The binder covered a surface of the target made mostly of helix, where leucine, isoleucine and phenylalanine side chains lay among polar and charged ones, with loop residues alongside. The target was an HTH arsR-type domain-containing protein from Actinomycetes, possibly one domain of the full protein, and the binder was a 68-residue minibinder with two helices. Every structure and binding outcome here was predicted, and nothing was measured.

Target sequence: MADSSDPRVADLGTAKALANPVRQRILRELDLVTEATSTTLAERLGMTTGATSYNLRVLAKYGLVEEVSELARGRERWWRKVRVDIRLGPTRDEQVKATVDQLNQLWLSQDIELFTRFRQQQARMGEWGDAMPYSRGSIQVTTAELAAFFEEYLTLLRKYQRDSADTPADARTVHTRFLAFPEPEETG

Starting binder: SDPFAHLPPRPRRFFRTLDAGLREAAQIIAEIEEAEDEGDEAKTYRLRQYLDFLLMLISMHISTYLSQ

A model of the two together, with the target as the first chain:
């Protein structure tokens, strides 16, 4: 699947495929290089080609990565991430919840590592060192309007999630995180 | 040396990440104090935003770990 148009709520299999340190490292590398072979990924990650190939096949089974046949040369297989909107909704299934918590832990660990490295490199990054927009605000919405707002936000993100052929050569990956929460009731 | 090398893999990863995050937070706090001493309000404001974000990540890292 070259492009995902619909959100996916994580099922157990997909959550397990994502909640693995090695597979998270593969996915992060594919964000950086767009397409790669098992050999290239193994070299970058300090892994065997066999281990890398196995983990790519697990990710492919759940539609998280795909082969790029137009880049194939000889026996080389090229891989890329599938663009997919995976949502971690509430669940009463304890096994799904535990797996999602493991995934959240891996994502938080990655974000701390990435932000720490950004901070340490910031003075050497030229204009990119100042490229961290920050905004505080509030909106007044119904629950239906909030859901619509979030879908518009994701549509805006998809405008900048382009195929490599349409991505400017000087583009850099920018990590985005969205969090909103409703005003709580006053106590007492 | 790695003070967490003796731990099982899950707590080892947790404490390595926490340690790295807390060290960076301490660095940012030191930079804020320096910027305040220099009267650089724009830099102070920017550094406080960085610190707020990092402390949020650290807090979520801790709470997610304890919920497992």
């Amino acid at each position: 699947m070259a492009d995902s148009s619909d959100p996916r709520v994580a099922d157990l299999g997909t959550a397990k495929a994502l909640a693995n340190p090695v597979r998270q490292r593969i996915l992060r590398e594919l964000d950086l290089v767009t397409e790669a072979t098992s050999t290239t990924l193994a070299e970058r990650l300090g892994m065997t080609t066999g281990a890398t190939s196995y983990n790519l096949r697990v990710l492919a089974k759940y539609g998280l990565v795909e082969e790029v046949s137009e880049l194939a040369r000889g026996r080389e297989r090229w891989w890329r991430k599938v663009r997919v909107d995976i949502r971690l909704g509430p669940t009463r299934d304890e096994q799904v919840k535990a797996t999602v918590d493991q995934l959240n832990q891996l994502w938080l660990s990655q974000d701390i590592e990435l932000f720490t490295r950004f901070r340490q490199q910031q003075a050497r990054m030229g204009e990119w060192g100042d490229a961290m927009p920050y905004s505080r605000g509030s909106i007044q919405v119904t629950t239906a309007e909030l859901a619509a707002f979030f879908e518009e936000y994701l549509t805006l993100l998809r405008k900048y999630q382009r195929d490599s052929a349409d991505t400017p050569a000087d583009a850099r990956t920018v990590h985005t995180r969205f969090l909103a929460f409703p005003e709580p009731e006053e106590t007492g | 040396s790695d003070p967490f090398a003796h731990l099982p893999p899950r707590p080892r990863r947790f404490f390595r990440t926490l340690d790295a995050g807390l060290r960076e937070a301490a660095q940012i706090i030191a930079e804020i104090e320096e910027a305040e001493d220099e009267g650089d309000e724009a830099k102070t404001y920017r550094l406080r935003q960085y610190l707020d974000f990092l402390l949020m990540l650290i807090s979520m890292h801790i709470s997610t770990y304890l919920s497992q």

Each mutant was built from the parent, meaning the best design up to that point, and compared with it. Mutations always refer to the binder.

The first mutant combined E24H and F53Y. In helix 1, E24 had rested against target T116 and R119 and formed a salt bridge with the arginine. In helix 2, F53 had lain against target F115 and M132. In silico, the mutant's affinity fell far below the parent's. No reliable pose emerged, so its contacts could not be read. Histidine gave up the negative charge facing R119, and tyrosine added a hydroxyl beside nonpolar side chains. Either could have been costly, and the mutations were set aside.

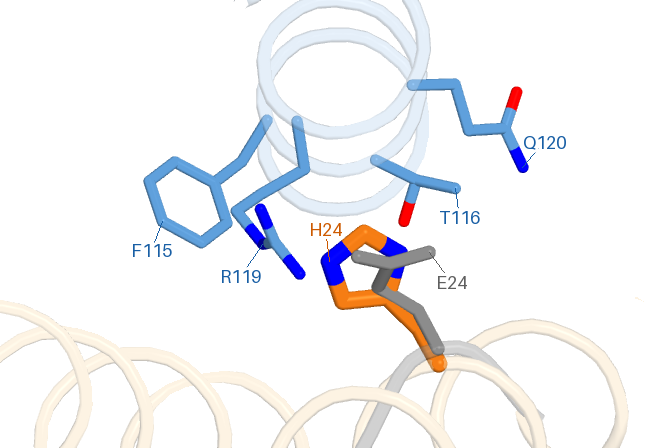
E24H near target F115, T116, R119 and Q120, with the mutant laid onto the parent's pose; in the close-ups, old side chains are gray, new ones orange and target residues blue. Only one of the repeated predictions is pictured each time, with dashes for its possible hydrogen bonds; the text counts only contacts that most of the models share.

F53N changed only the phenylalanine that met target F115 and M132. The resulting complex was likely looser than the parent's, and the binder could not be placed with confidence. A small polar amide probably could not replace the ring's hydrophobic cover over those residues, so F53 stayed.

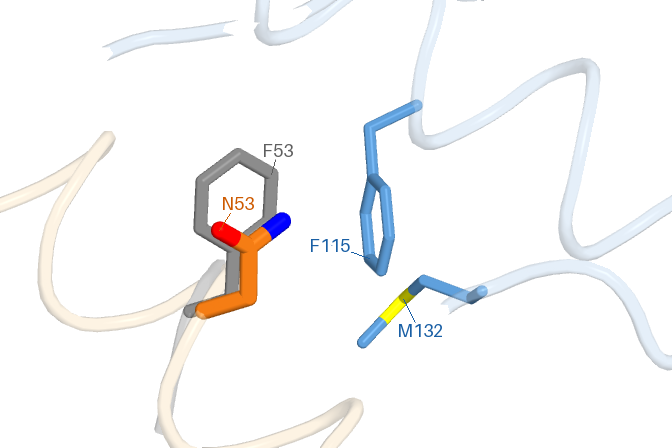
F53N with target F115 and M132.

F14L and E31Q both fell in helix 1, where F14 had only grazed target Q105 and E31 had formed a salt bridge with target R119. Adding the pair was expected to make binding much weaker. The model gave no dependable arrangement of the complex. Neutralizing E31 was a plausible cause, although the smaller side chain at 14 might also have disturbed the binder's own packing. Neither mutation was kept.

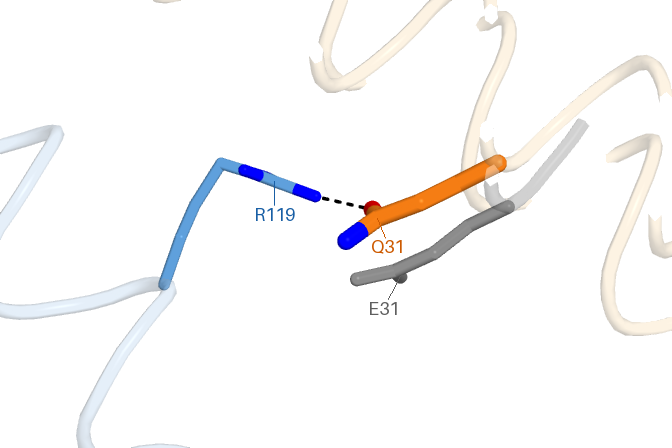
E31Q with target R119.

L54F enlarged a helix 2 leucine that had sat against target F115. Computed affinity declined relative to the parent, and the mutant's position on the target was uncertain. Since both side chains are hydrophobic, shape was the likelier problem: a rigid ring may not have fitted the space that held leucine. L54 was retained.

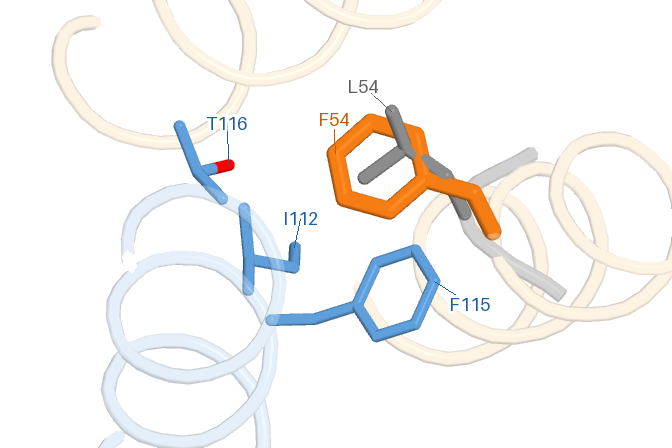
L54F with target I112, F115 and T116.

T17H and G21L changed neighboring turns of helix 1. T17 had hydrogen-bonded to target S109 and nestled against S109 and I112, while G21 had just brushed I112. The complex bearing both was likely far looser than the parent's. There was no trustworthy pose to inspect. Both replacements added bulk where the helix passed close to the target, so crowding was a reasonable guess, as was loss of the threonine's hydrogen bond. The parent stood.

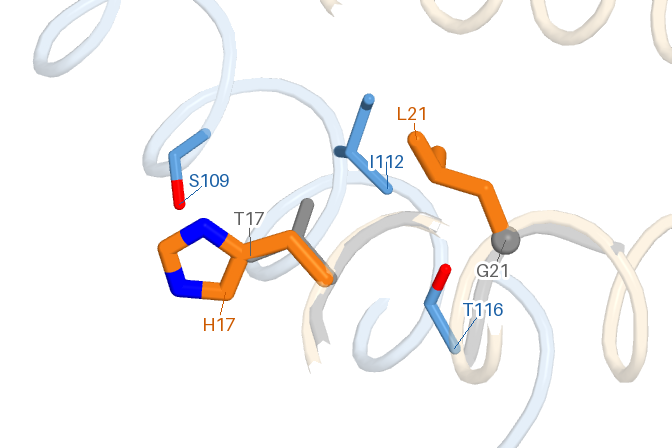
T17H and G21L near target S109, I112 and T116, with the mutant laid onto the parent's pose.

I28Q and Q49W were made together. I28, in helix 1, had leaned on target R119, and Q49, in helix 2, on target Y134. The prediction was that the pair would weaken binding, and the binding mode was left unresolved. Glutamine may have been a poorer partner for the arginine's aliphatic stem, or tryptophan too large beside the Y134 loop. The effects could not be separated, and both mutations were dropped.

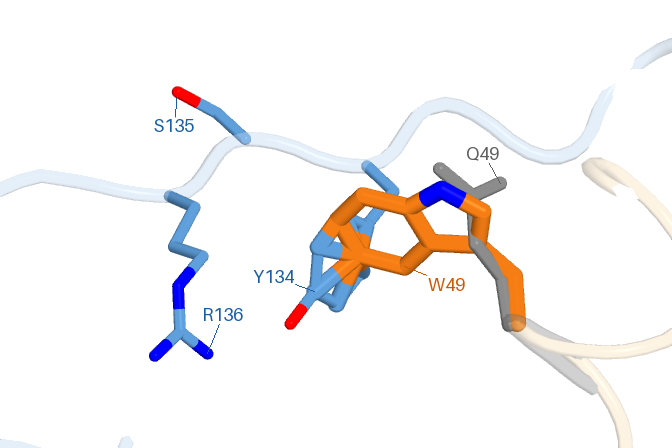
Q49W with target Y134, S135 and R136.

The next mutant carried A20L and K43R. A20, in helix 1, had scarcely reached target T116, and K43, in helix 2, had made no consistent contact with the target. Modelled affinity improved over the parent. L20 now lay against target E113 and T116, while R43 remained out of contact. The longer side chain plausibly filled spare room against the nonpolar parts of those residues, though it was never tested without K43R. This mutant became the parent.

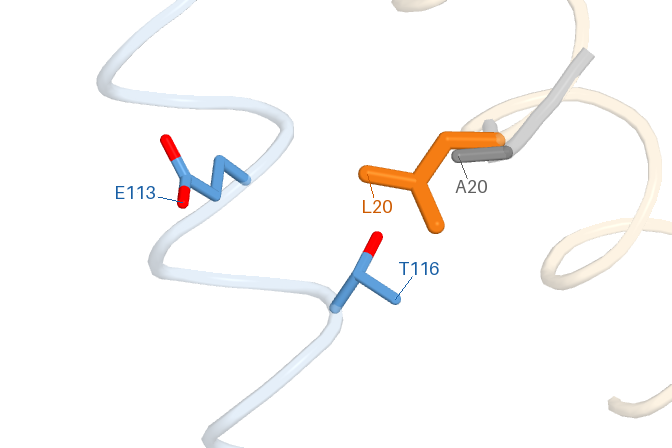
A20L with target E113 and T116.

H61F replaced a helix 2 histidine that had touched target Q105, S109 and I112, with both a side-chain and a backbone hydrogen bond to Q105. The new complex was likely tighter than the parent's. F61 kept those neighbors and the backbone bond, gave up the side-chain bond and also reached target L108. Elsewhere, binder R13 lost a contact with target L106. Burying a nonpolar ring by L108 and I112 appeared to be worth more than the lost interactions, and H61F was carried forward.

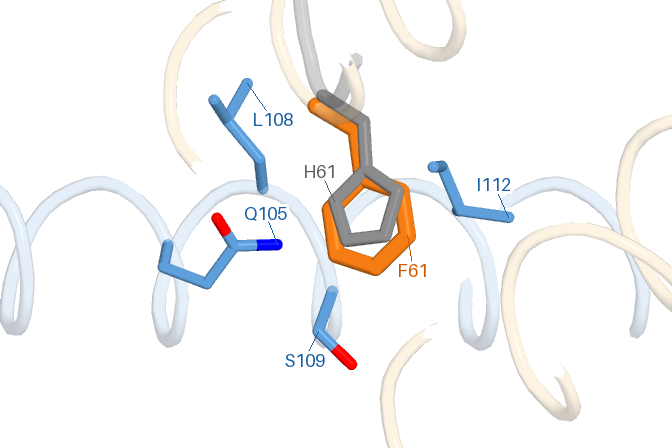
H61F with target Q105, L108, S109 and I112.

One turn back along helix 2, L57Y replaced a leucine that had pressed against target D111 and I112. This mutation was expected to make binding weaker. Y57 kept both contacts and even added a hydrogen bond to D111, so the contacts alone did not explain the decline. The ring may have fitted less well, or the bond may not have repaid the cost of removing water from the hydroxyl and carboxylate. L57 stayed.

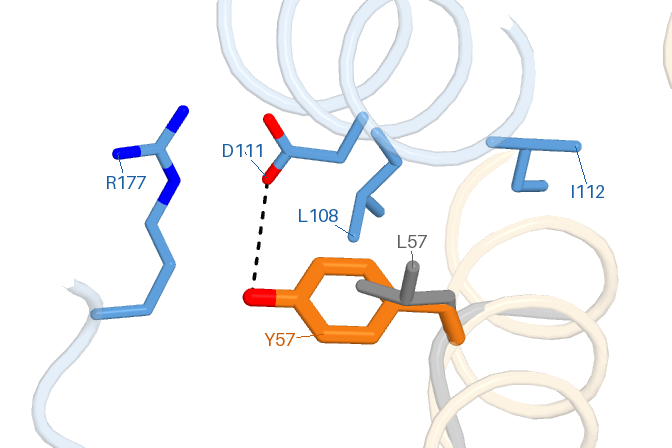
L57Y with target L108, D111, I112 and R177.

E41A and L66R altered opposite ends of helix 2, at residues that had made no lasting contact with the target. In silico, affinity rose above the parent's. Neither new residue engaged the target, and binder F61 lost its backbone hydrogen bond to target Q105, so the interface offered no explanation. Alanine's preference for helices, a more polar surface at 66 or a more positive net charge might have contributed. Both mutations passed into the parent.

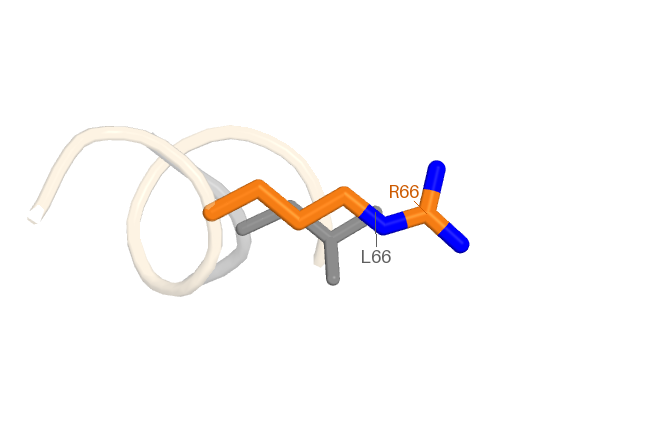
L66R, with no target residue close enough to be drawn.

Y45R changed another helix 2 residue that had stayed clear of the target. The complex with this mutation was likely tighter than the parent's. R45 made no regular contact either, but binder D52 now rested against target Y134 and hydrogen-bonded to it. The benefit may therefore have been indirect, through a small adjustment of the helix beside that loop. Y45R was kept.

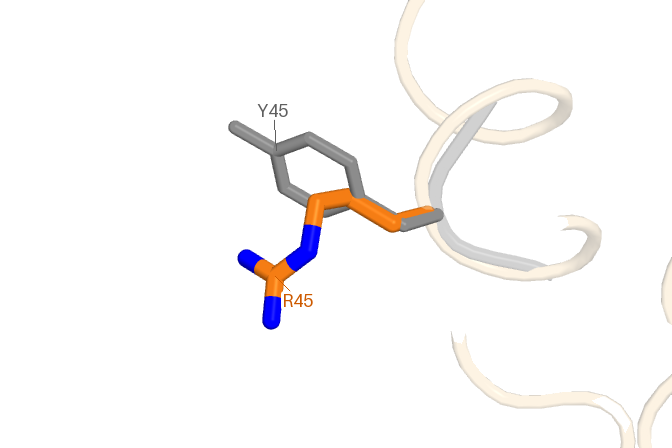
Y45R, with no target residue near enough to be shown.

Q68E put a negative side chain on the binder's final residue, which in the parent had only skimmed target D101, Q102 and Q105. It was predicted to leave binding about the same. E68 held no stable contact, and binder S67 lost its hydrogen bond to target D101. The acidic D101 may have repelled the glutamate, but this end of the chain seemed to contribute little. The parent was unchanged.

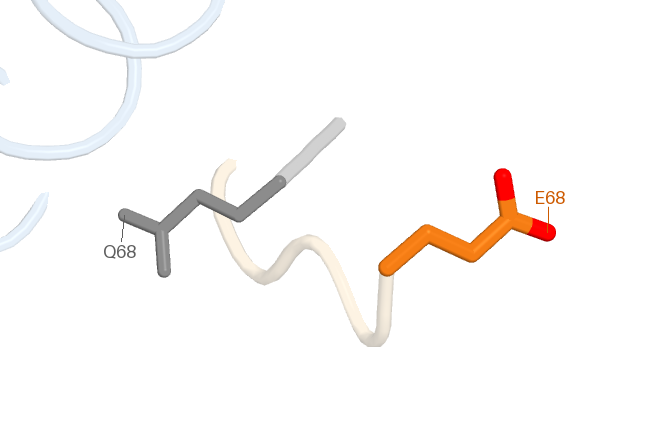
Q68E, with the old binder laid onto the new pose and no target residue close enough to be drawn.

E24L returned, with a single mutation, to the glutamate that lay against target T116 and R119 and paired with the arginine's charge. Computed affinity dropped relative to the parent. L24 touched target F115 as well as T116 and R119, but the salt bridge was gone. Binder I28 lost contact with R119, and at target D101 a salt bridge from binder R66 replaced the hydrogen bond from S67. Added hydrophobic contact apparently could not make up for the missing charge, a reading also consistent with the earlier mutant containing E24H. E24 was retained.

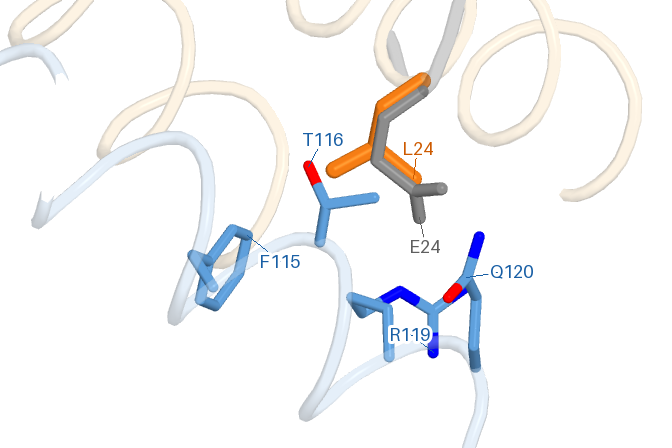
E24L with target F115, T116, R119 and Q120.

Y65W enlarged an aromatic residue near the end of helix 2 that had lain against target Q105. The complex was likely about as tight as the parent's. W65 made only glancing contact with Q105, suggesting that this position tolerated a larger ring but had little use for it. The mutation was not adopted.

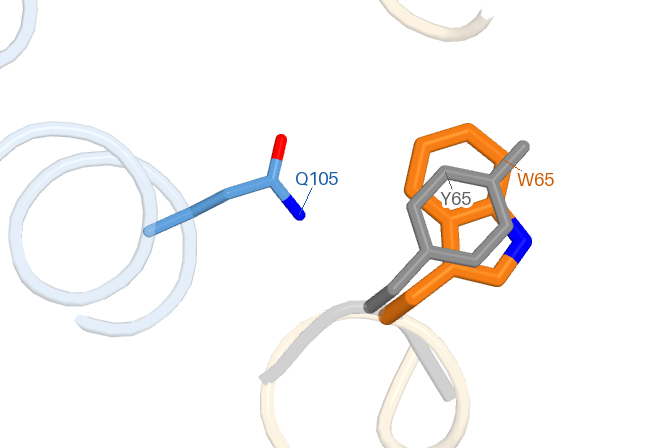
Y65W with target Q105.

Y50R and I58L were both in helix 2. Y50 had spanned target F115, R119, Q122 and M132 and hydrogen-bonded to Q122, whereas I58 had been at the edge of contact with target I112. Together the mutations were expected to weaken binding. R50 still met F115 and M132 but lost R119 and Q122, while L58 settled against I112. Binder R66 again formed a salt bridge with target D101 as the S67 hydrogen bond disappeared. Trading the tyrosine's ring and hydroxyl for a positive charge near R119 seemed the likelier cause, though I58L was not tested alone. Neither was carried forward.

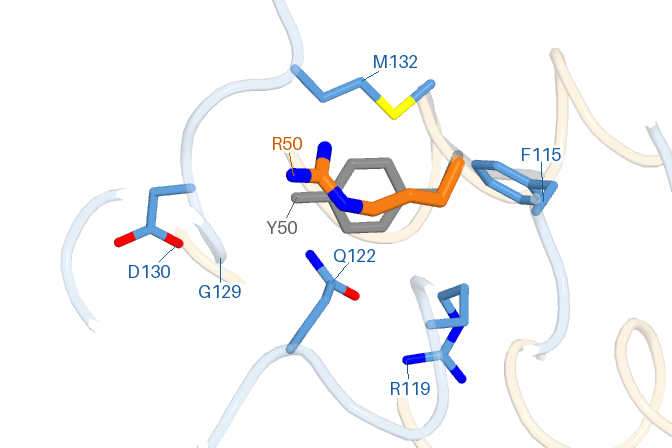
Y50R with target F115, R119, Q122, G129, D130 and M132.

The best design overall was the parent established by Y45R, carrying A20L, E41A, K43R, Y45R, H61F and L66R. Its interface was modelled with confidence, and it was predicted to bind far better than the starting binder.

Final binder: SDPFAHLPPRPRRFFRTLDLGLREAAQIIAEIEEAEDEGDAARTRRLRQYLDFLLMLISMFISTYRSQ

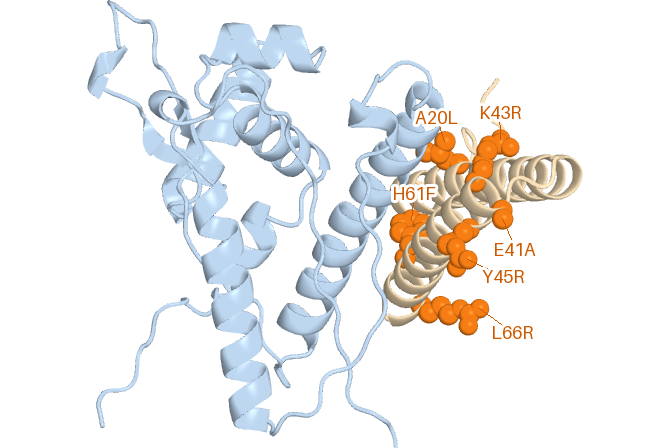
The whole final complex, with the target pale blue, the binder pale orange and the side chains that differ from the start shown as orange spheres.

For this target, the predictions favored a closely fitted hydrophobic face on binder helix 2: F53 and L54 against target F115, L57 against I112, and F61 by L108 and I112. In the final model, binder M56 and M60 extended this face to target L179. Binder Y50 supplied a ring against target F115 and M132 and a hydrogen bond to Q122, and binder D52 bonded to target Y134. On helix 1, the favored design kept acidic E24 and E31 around target R119, with I28 alongside. It also kept small T17 and G21 near target S109 and I112 and placed leucine at 20 against target E113 and T116. Support for the choices at 17, 20, 21, 28, 31 and 50 came only from paired mutations.

The predictions argued against removing the negative charge at binder position 24, putting a small polar residue at 53, or replacing the leucines at 54 and 57 with aromatic rings, even for an added hydrogen bond. The mutations tried at 65 and 68 mattered little. Mutants that made helix 2 more positive away from the interface were favored, for reasons the contacts did not settle.